# Side-chain replacements in a minibinder for an IS200-like transposase domain

The target, from a Blastocatellia bacterium's transposase IS200-like domain-containing protein: MKGDYITFQDRGQPVGYLITFRSYGTWLHGDMRGSVDRNHRRYGTPLLPTSPQREARNCGLLKQSPVLLNSRQRAAVEFSIRETCHIREWSLWTLNIRTNHVHVVISSTSKPEAVLSALKANATRSMRDAGCWDNNLTPWAHGGSKRYLWTEEELASAIAYVQCDQGMPLS

The starting 71-residue minibinder: MEETKAKVLEVAENIKNMSKEEAFEKLKEILEEAGLPHASIMAYVFVHVRMKEPGGLTPEQSFDRVMKISQ

Folding the sequences together gives this model.
Amino acid sequence: MKGDYITFQDRGQPVGYLITFRSYGTWLHGDMRGSVDRNHRRYGTPLLPTSPQREARNCGLLKQSPVLLNSRQRAAVEFSIRETCHIREWSLWTLNIRTNHVHVVISSTSKPEAVLSALKANATRSMRDAGCWDNNLTPWAHGGSKRYLWTEEELASAIAYVQCDQGMPLS
Amino acid sequence: MEETKAKVLEVAENIKNMSKEEAFEKLKEILEEAGLPHASIMAYVFVHVRMKEPGGLTPEQSFDRVMKISQ
């Protein structure tokens, strides 16, 4: 096995990527005191009740409400990821689509930035085509996580992580 | 698929009596005989899932999850 095996590492290519991207506005977990408008006090301004999402909108940080994916939206996202991988001839190992983020394990010769960008753009289009995203704004937070997987064992570990450590798949 | 599942579950029940490498090779052979694509990756995933902390997935739940890969 050792002498007959040629890996992506031998060619400077990873064997796969672990890709994660988040829905818009979901990075706001309850601490707005230190984020954006610590000095936004004015004479006569009443203190507002603290809701992370509400306060961010009140200060103009969010251009839309935080996005939590419903069942129809998650189905459109899954369809898009499977279709993108089929059309681009990328190997889709596994995915897990949550209300506020997406994990995908993929093998591709494309750069991980291109993979992430294509997955997010096509997922937005799929939701619009399915009638469950009806505005011009992106449903996604900027960027995403891209982890290189250099061996079959690392690829398998990432697959196991997505399947087992991220909670039960949502219906 | 039931015969393949039974063979995999037999390995899973005896996995603590095997090295990681022994379990991998046995699972790979079973999955290859069943004609499943990517038998090496699937066998590695199964070993990783089974070697995780106690109180995780049962052997059967692990099998069902692994079989959804690449579908």

The site comprises a helical stretch of the target from Glu152 to Cys164, the adjoining Asp165 and a strand bearing Trp93. The binder lays its third helix along that stretch, with support from its fourth helix and loops. All structures and binding changes here are computational predictions, unconfirmed by measurement. Each mutant is compared with the parent sequence, meaning the best design so far.

## I41M and P54M

Is there any binding penalty from I41M with P54M? None is predicted; the pair is a bonus and enters the parent sequence. In helix 3, Met41 keeps the target's Trp93 and Leu155, gives up Glu152 and adds Ala156 and Ile159. Loop residue Met54 reaches the target's Ala160 and Asp165, where proline had no lasting contact. Flexible, nonpolar chains plausibly cover this surface better, though neither can be credited alone.

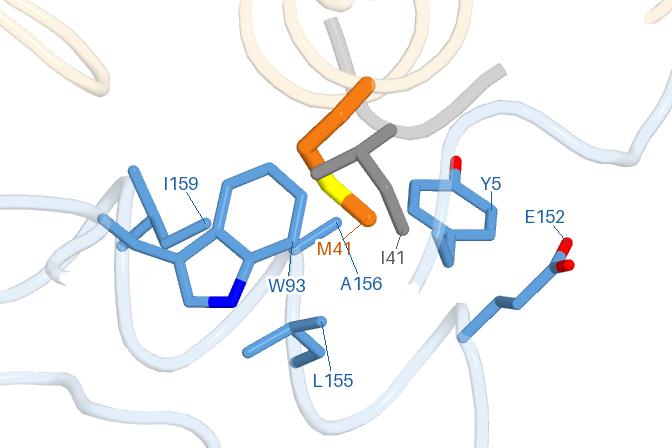
I41M, with the old side chain gray, the new one orange, and target residues including Trp93, Leu155, Ala156 and Ile159 blue. These views use one predicted model apiece and draw its polar contacts as dashes; a bond that most other predictions lack is treated as absent in the text.

## K68H

Will K68H let the binder engage the target more strongly? No, less strongly, the prediction says. Either residue at this helix 4 position only grazes the target's Trp93 and Gln163. The binder's neighboring Ile69 loses its contact with Trp93, so the cost may be indirect.

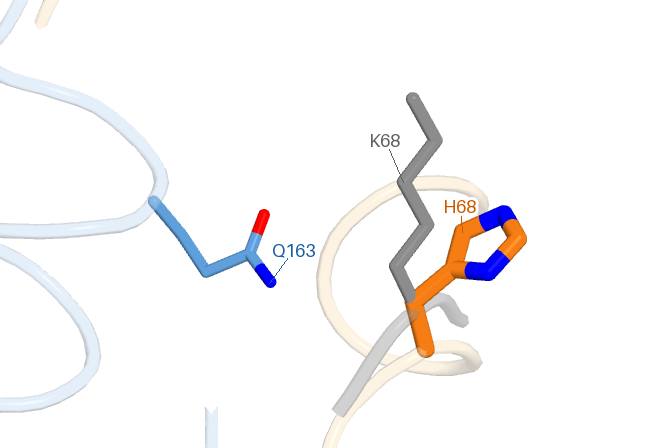
K68H beside the target's Gln163.

## A39I

What's the likely effect of A39I? Likely a loss in predicted binding. Neither residue at this helix 3 position holds a target contact, and the binder's Tyr44 even gains one with Glu153. The contacts leave the loss unexplained.

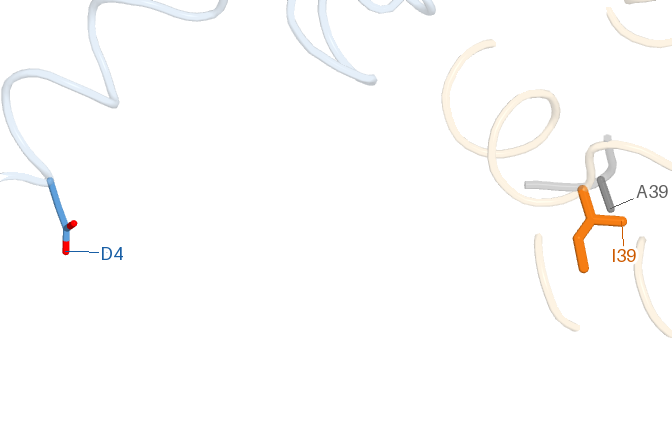
A39I near the target's Asp4.

## M54F

Does M54F carry a binding penalty? Yes, a predicted one. Phenylalanine keeps the target's Ala160 and Asp165 and adds Cys164, yet the extra contact does not pay. A rigid ring may fit this loop position less comfortably than methionine.

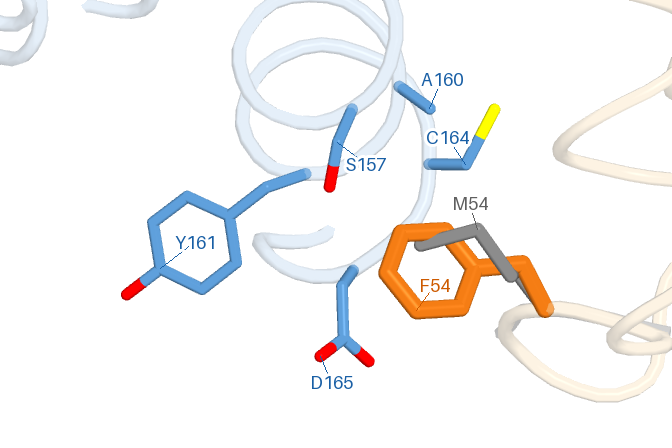
M54F with the target's Ala160, Cys164 and Asp165.

## F24L and H38M

Will F24L with H38M strengthen the binder's hold? No, a weaker hold is expected. Position 24, in helix 2, stays off the target. Loop residue Met38 meets the target's Trp93 as histidine did, but the binder's Ile69 loses that tryptophan. Either replacement could be responsible.

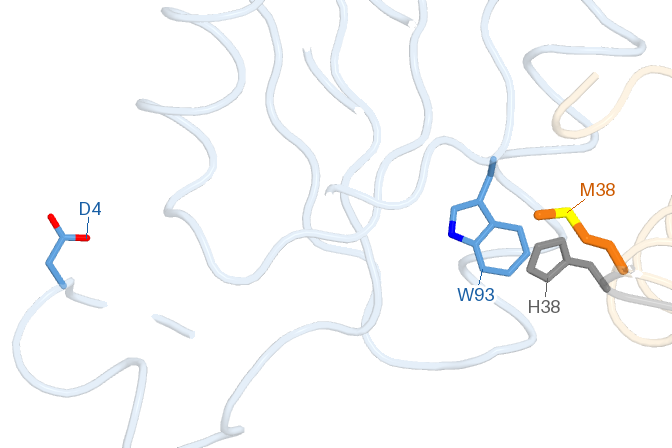
H38M with the target's Asp4 and Trp93.

## F24I and Y44D

What are F24I and Y44D likely to do? They are predicted to reduce binding. Position 24 again makes no contact. In helix 3, Tyr44 rests against the target's Ala156, which the shorter aspartate scarcely reaches. Its negative charge may also be unwelcome near the target's Glu152 and Glu153, though F24I could share the blame.

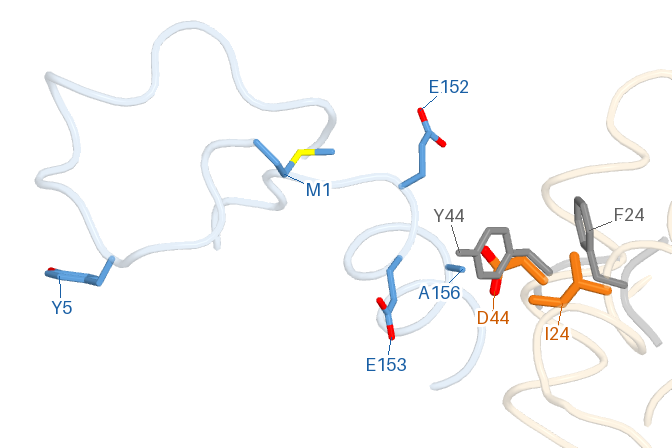
Y44D and F24I, with target residues including Glu152, Glu153 and Ala156.

## L57I

Is there a binding cost to L57I? Yes, a cost is computed. Both isomers touch the target's Cys164 from a loop, but the binder's Arg65 loses its own contact with that cysteine. Branching nearer the backbone may disturb the local fit.

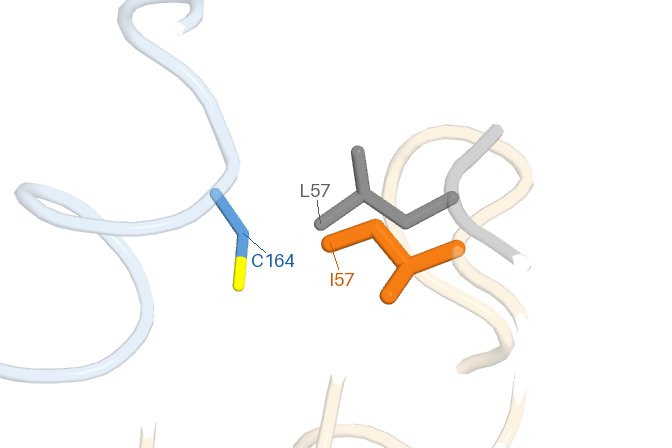
L57I beside the target's Cys164.

## R65Y

Will R65Y let the binder engage more strongly? No, far less strongly in the model. From helix 4, Arg65 hydrogen-bonds to the target's Gln163 backbone and lies against Gln163, Cys164 and Pro169. Tyrosine still touches Gln163, but bonds instead to Thr94 and the Ile159 backbone, while the binder's Val45 loses Ala160. Arginine's reach and positive charge probably suit the exposed carbonyls at the end of the target helix.

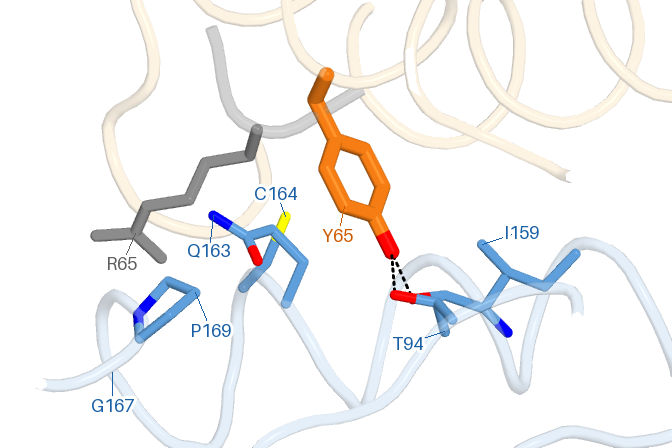
R65Y with target residues including Thr94, Ile159, Gln163, Cys164 and Pro169.

## G55K and Q71E

What's the likely result of G55K with Q71E? Binding is predicted to weaken. Where the loop's glycine only brushed the target's Cys164 and Asp165, lysine contacts both and hydrogen-bonds to the Asp165 backbone. However, the binder's terminal residue 71 loses its backbone hydrogen bond to the target's Arg82, and its Val49 loses Ala160. These losses may outweigh the gains.

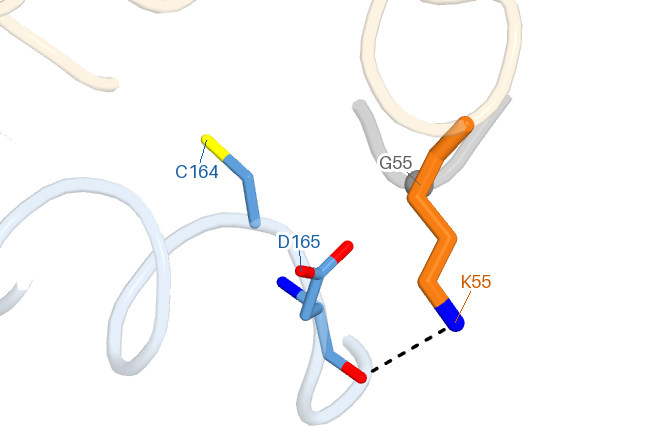
G55K with the target's Cys164 and Asp165.

## H38F and Q71E

Any binding penalty from H38F with Q71E? Yes, a penalty is predicted. Phe38 preserves the contact with the target's Trp93, while Glu71 only skims Arg82 and Leu92. The bond to Arg82 disappears in both Q71E mutants, casting suspicion on glutamate without isolating its effect.

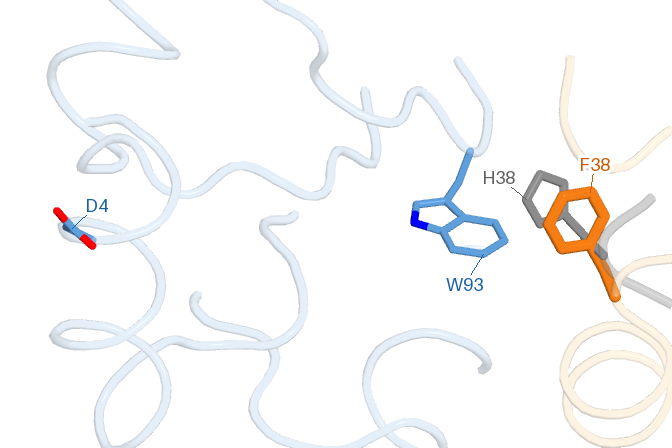
H38F with the target's Asp4 and Trp93.

## G55F

Will G55F tighten the interaction? No, predicted binding is much weaker. The ring reaches the target's Ala160, Cys164 and Asp165, but the binder's Val49 loses Ala160 and Cys164, and its Met54 loses Ala160. As with lysine here, a large side chain seems to displace useful neighbors. The loop may also need glycine's backbone freedom.

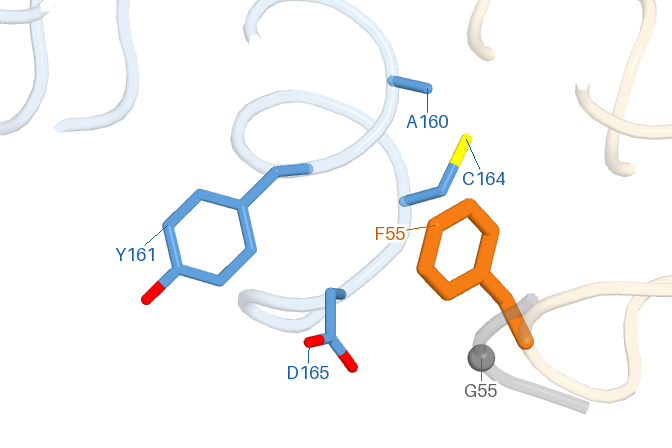
G55F with the target's Ala160, Tyr161, Cys164 and Asp165.

## L57K

What's the likely effect of L57K? A drop in binding is expected. Lysine gives up leucine's contact with the target's Cys164, and the binder shifts. It gains contacts around the target's Glu152 and Glu153, but its Val45 and Met54 both leave Ala160. A charged group seems a poor substitute for this nonpolar support.

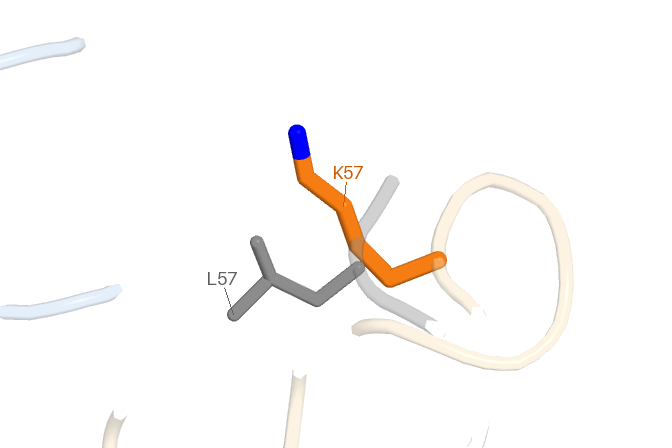
L57K, with the old binder laid onto the new pose and no target residue close enough to draw.

## V49M and K52N

Is binding penalized by V49M with K52N? No, a gain is predicted, and both join the parent sequence. In helix 3, Met49 keeps valine's contacts with the target's Ala160 and Cys164 and extends to Gln163. Lys52, initially salt-bridged to the target's Asp165, has no persistent partner by now, and neither does asparagine. Methionine's reach is the more visible explanation, but the two are not tested separately.

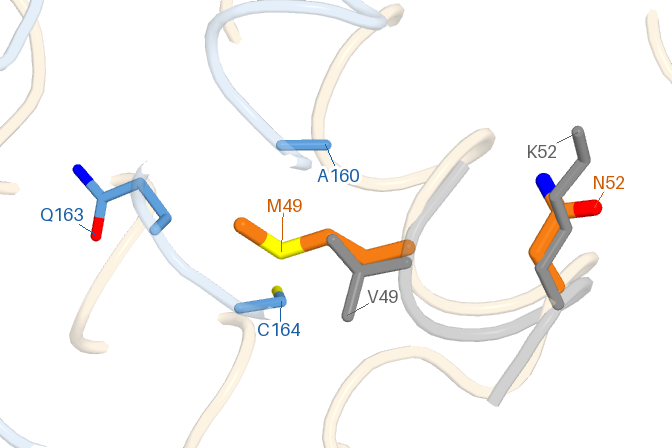
V49M and K52N, with the target's Ala160, Gln163 and Cys164.

## Y44R

Will Y44R let the binder engage the target more strongly? Yes, more strongly by prediction, and it is carried forward. Tyrosine lay against the target's Glu152, Glu153 and Ala156. Arginine lets go of Ala156, stays against Glu152 and forms a salt bridge with Glu153. Complementary charge is the probable reason, consistent with the poorer showing of the mutant containing Asp44.

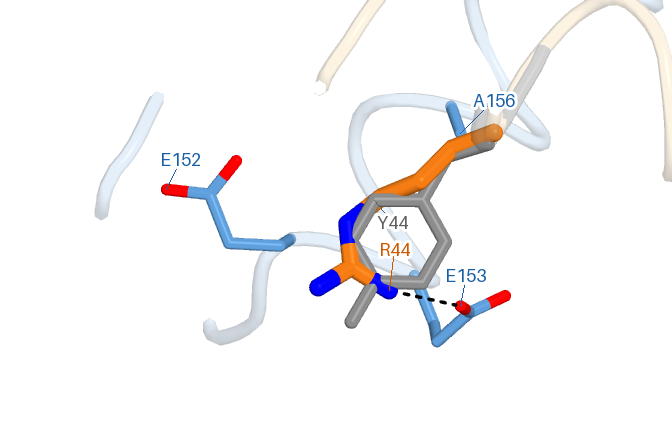
Y44R with the target's Glu152, Glu153 and Ala156.

## K20R and M49W

What is likely to follow from K20R with M49W? Likely a large loss in computed binding. In helix 2, Arg20 fails to keep lysine's salt bridge with the target's Glu153. Trp49 retains methionine's partners and adds a hydrogen bond to the target's Ala160 backbone, but the binder's His48 loses its bond to Ser157. The missing bridge, tryptophan's bulk or both may be responsible.

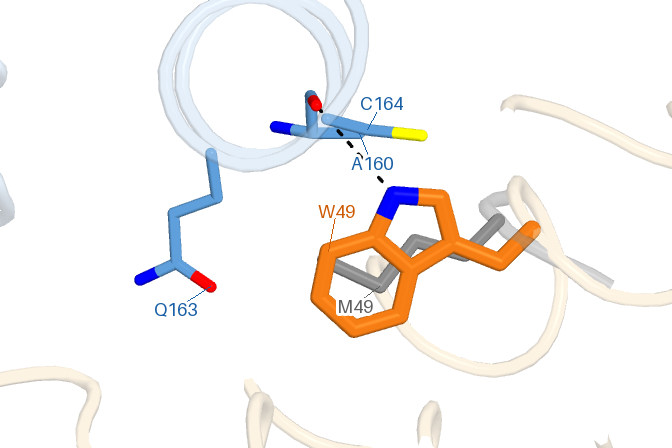
M49W with the target's Ala160, Gln163 and Cys164.

## P37S and V45I

Do P37S and V45I bring a binding penalty? Yes, according to the prediction. Loop position 37 stays clear of the target, and Ile45 in helix 3 meets the same target residues as valine: Ala156, Ile159 and Ala160. The contacts offer no explanation, though crowding at 45 or a looser loop is conceivable.

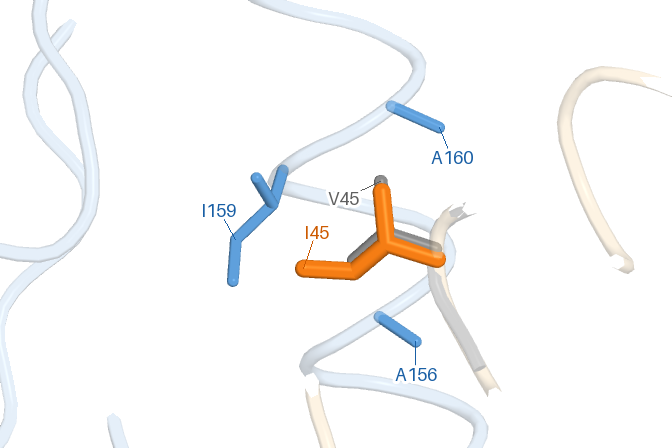
V45I with the target's Ala156, Ile159 and Ala160.

## M41I and V45W

Will M41I with V45W improve the binder's grip? No, the expected grip is far weaker, and the binder cannot be placed reliably on the target. Met41 and Val45 had together covered the target surface from Trp93 to Ala160. Since the starting design accommodates Ile41, tryptophan is the likelier culprit, probably too large for valine's place against the helix.

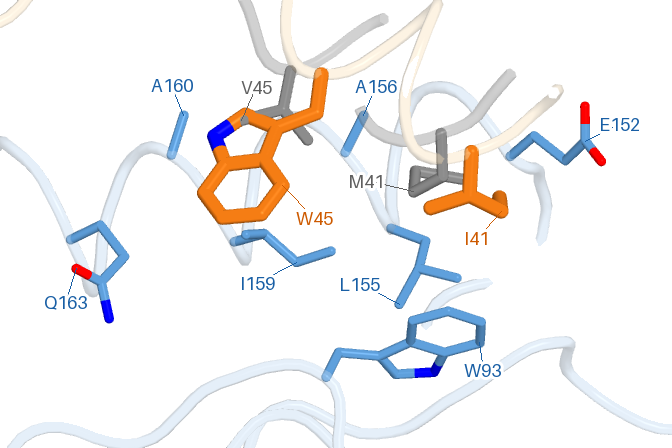
M41I and V45W, with target residues including Trp93, Ala156, Ile159 and Ala160.

## L57M

What's the likely effect of L57M? Likely no real change in modelled binding, so leucine stays. Methionine preserves the contact with the target's Cys164, although the binder's His48 loses its bond to Ser157. It appears to supply the nonpolar contact that lysine lacks, without isoleucine's branching near the backbone.

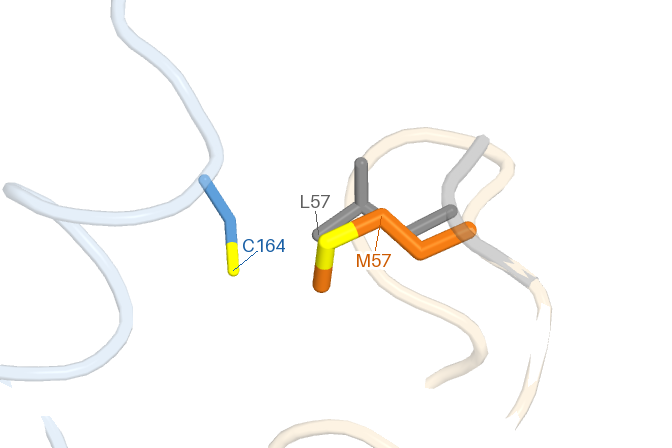
L57M beside the target's Cys164.

## What this target wants

The best design carries I41M, Y44R, V49M, K52N and P54M: MEETKAKVLEVAENIKNMSKEEAFEKLKEILEEAGLPHASMMARVFVHMRMNEMGGLTPEQSFDRVMKISQ

Its modelled interface is confident, and its predicted binding is far better than that of the starting design.

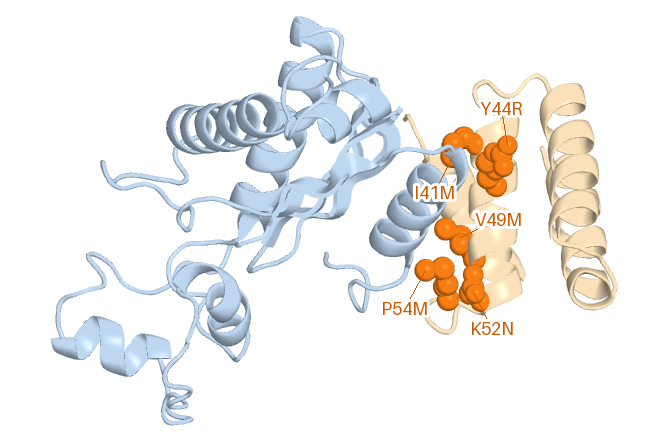
The whole final complex, target pale blue and binder pale orange, with side chains that differ from the start as orange spheres.

The predictions favor a nonpolar strip along the target helix. Met41 spans the target's Trp93 and Leu155 to Ile159, compact Val45 sits over Ala156 and Ala160, and Met49, Met54 and Leu57 gather around Cys164. Methionine serves about equally well at 57.

Around that strip, they favor positive charge from the binder's Arg44 and Lys20 facing Glu153, and Arg65 bonding to the Gln163 backbone. The binder's His48 bonds to Ser157, its His38, Ile69 and Ser70 backbone hold Trp93, and its Gln71 backbone reaches Arg82.

They disfavor aromatic rings at binder positions 54, 55 and 65, and isoleucine or lysine at 57. On the evidence of paired replacements, tryptophan at 45 or 49 and acids at 44 or 71 also look worth avoiding. Added contacts can accompany weaker predicted binding, especially when neighboring residues lose theirs.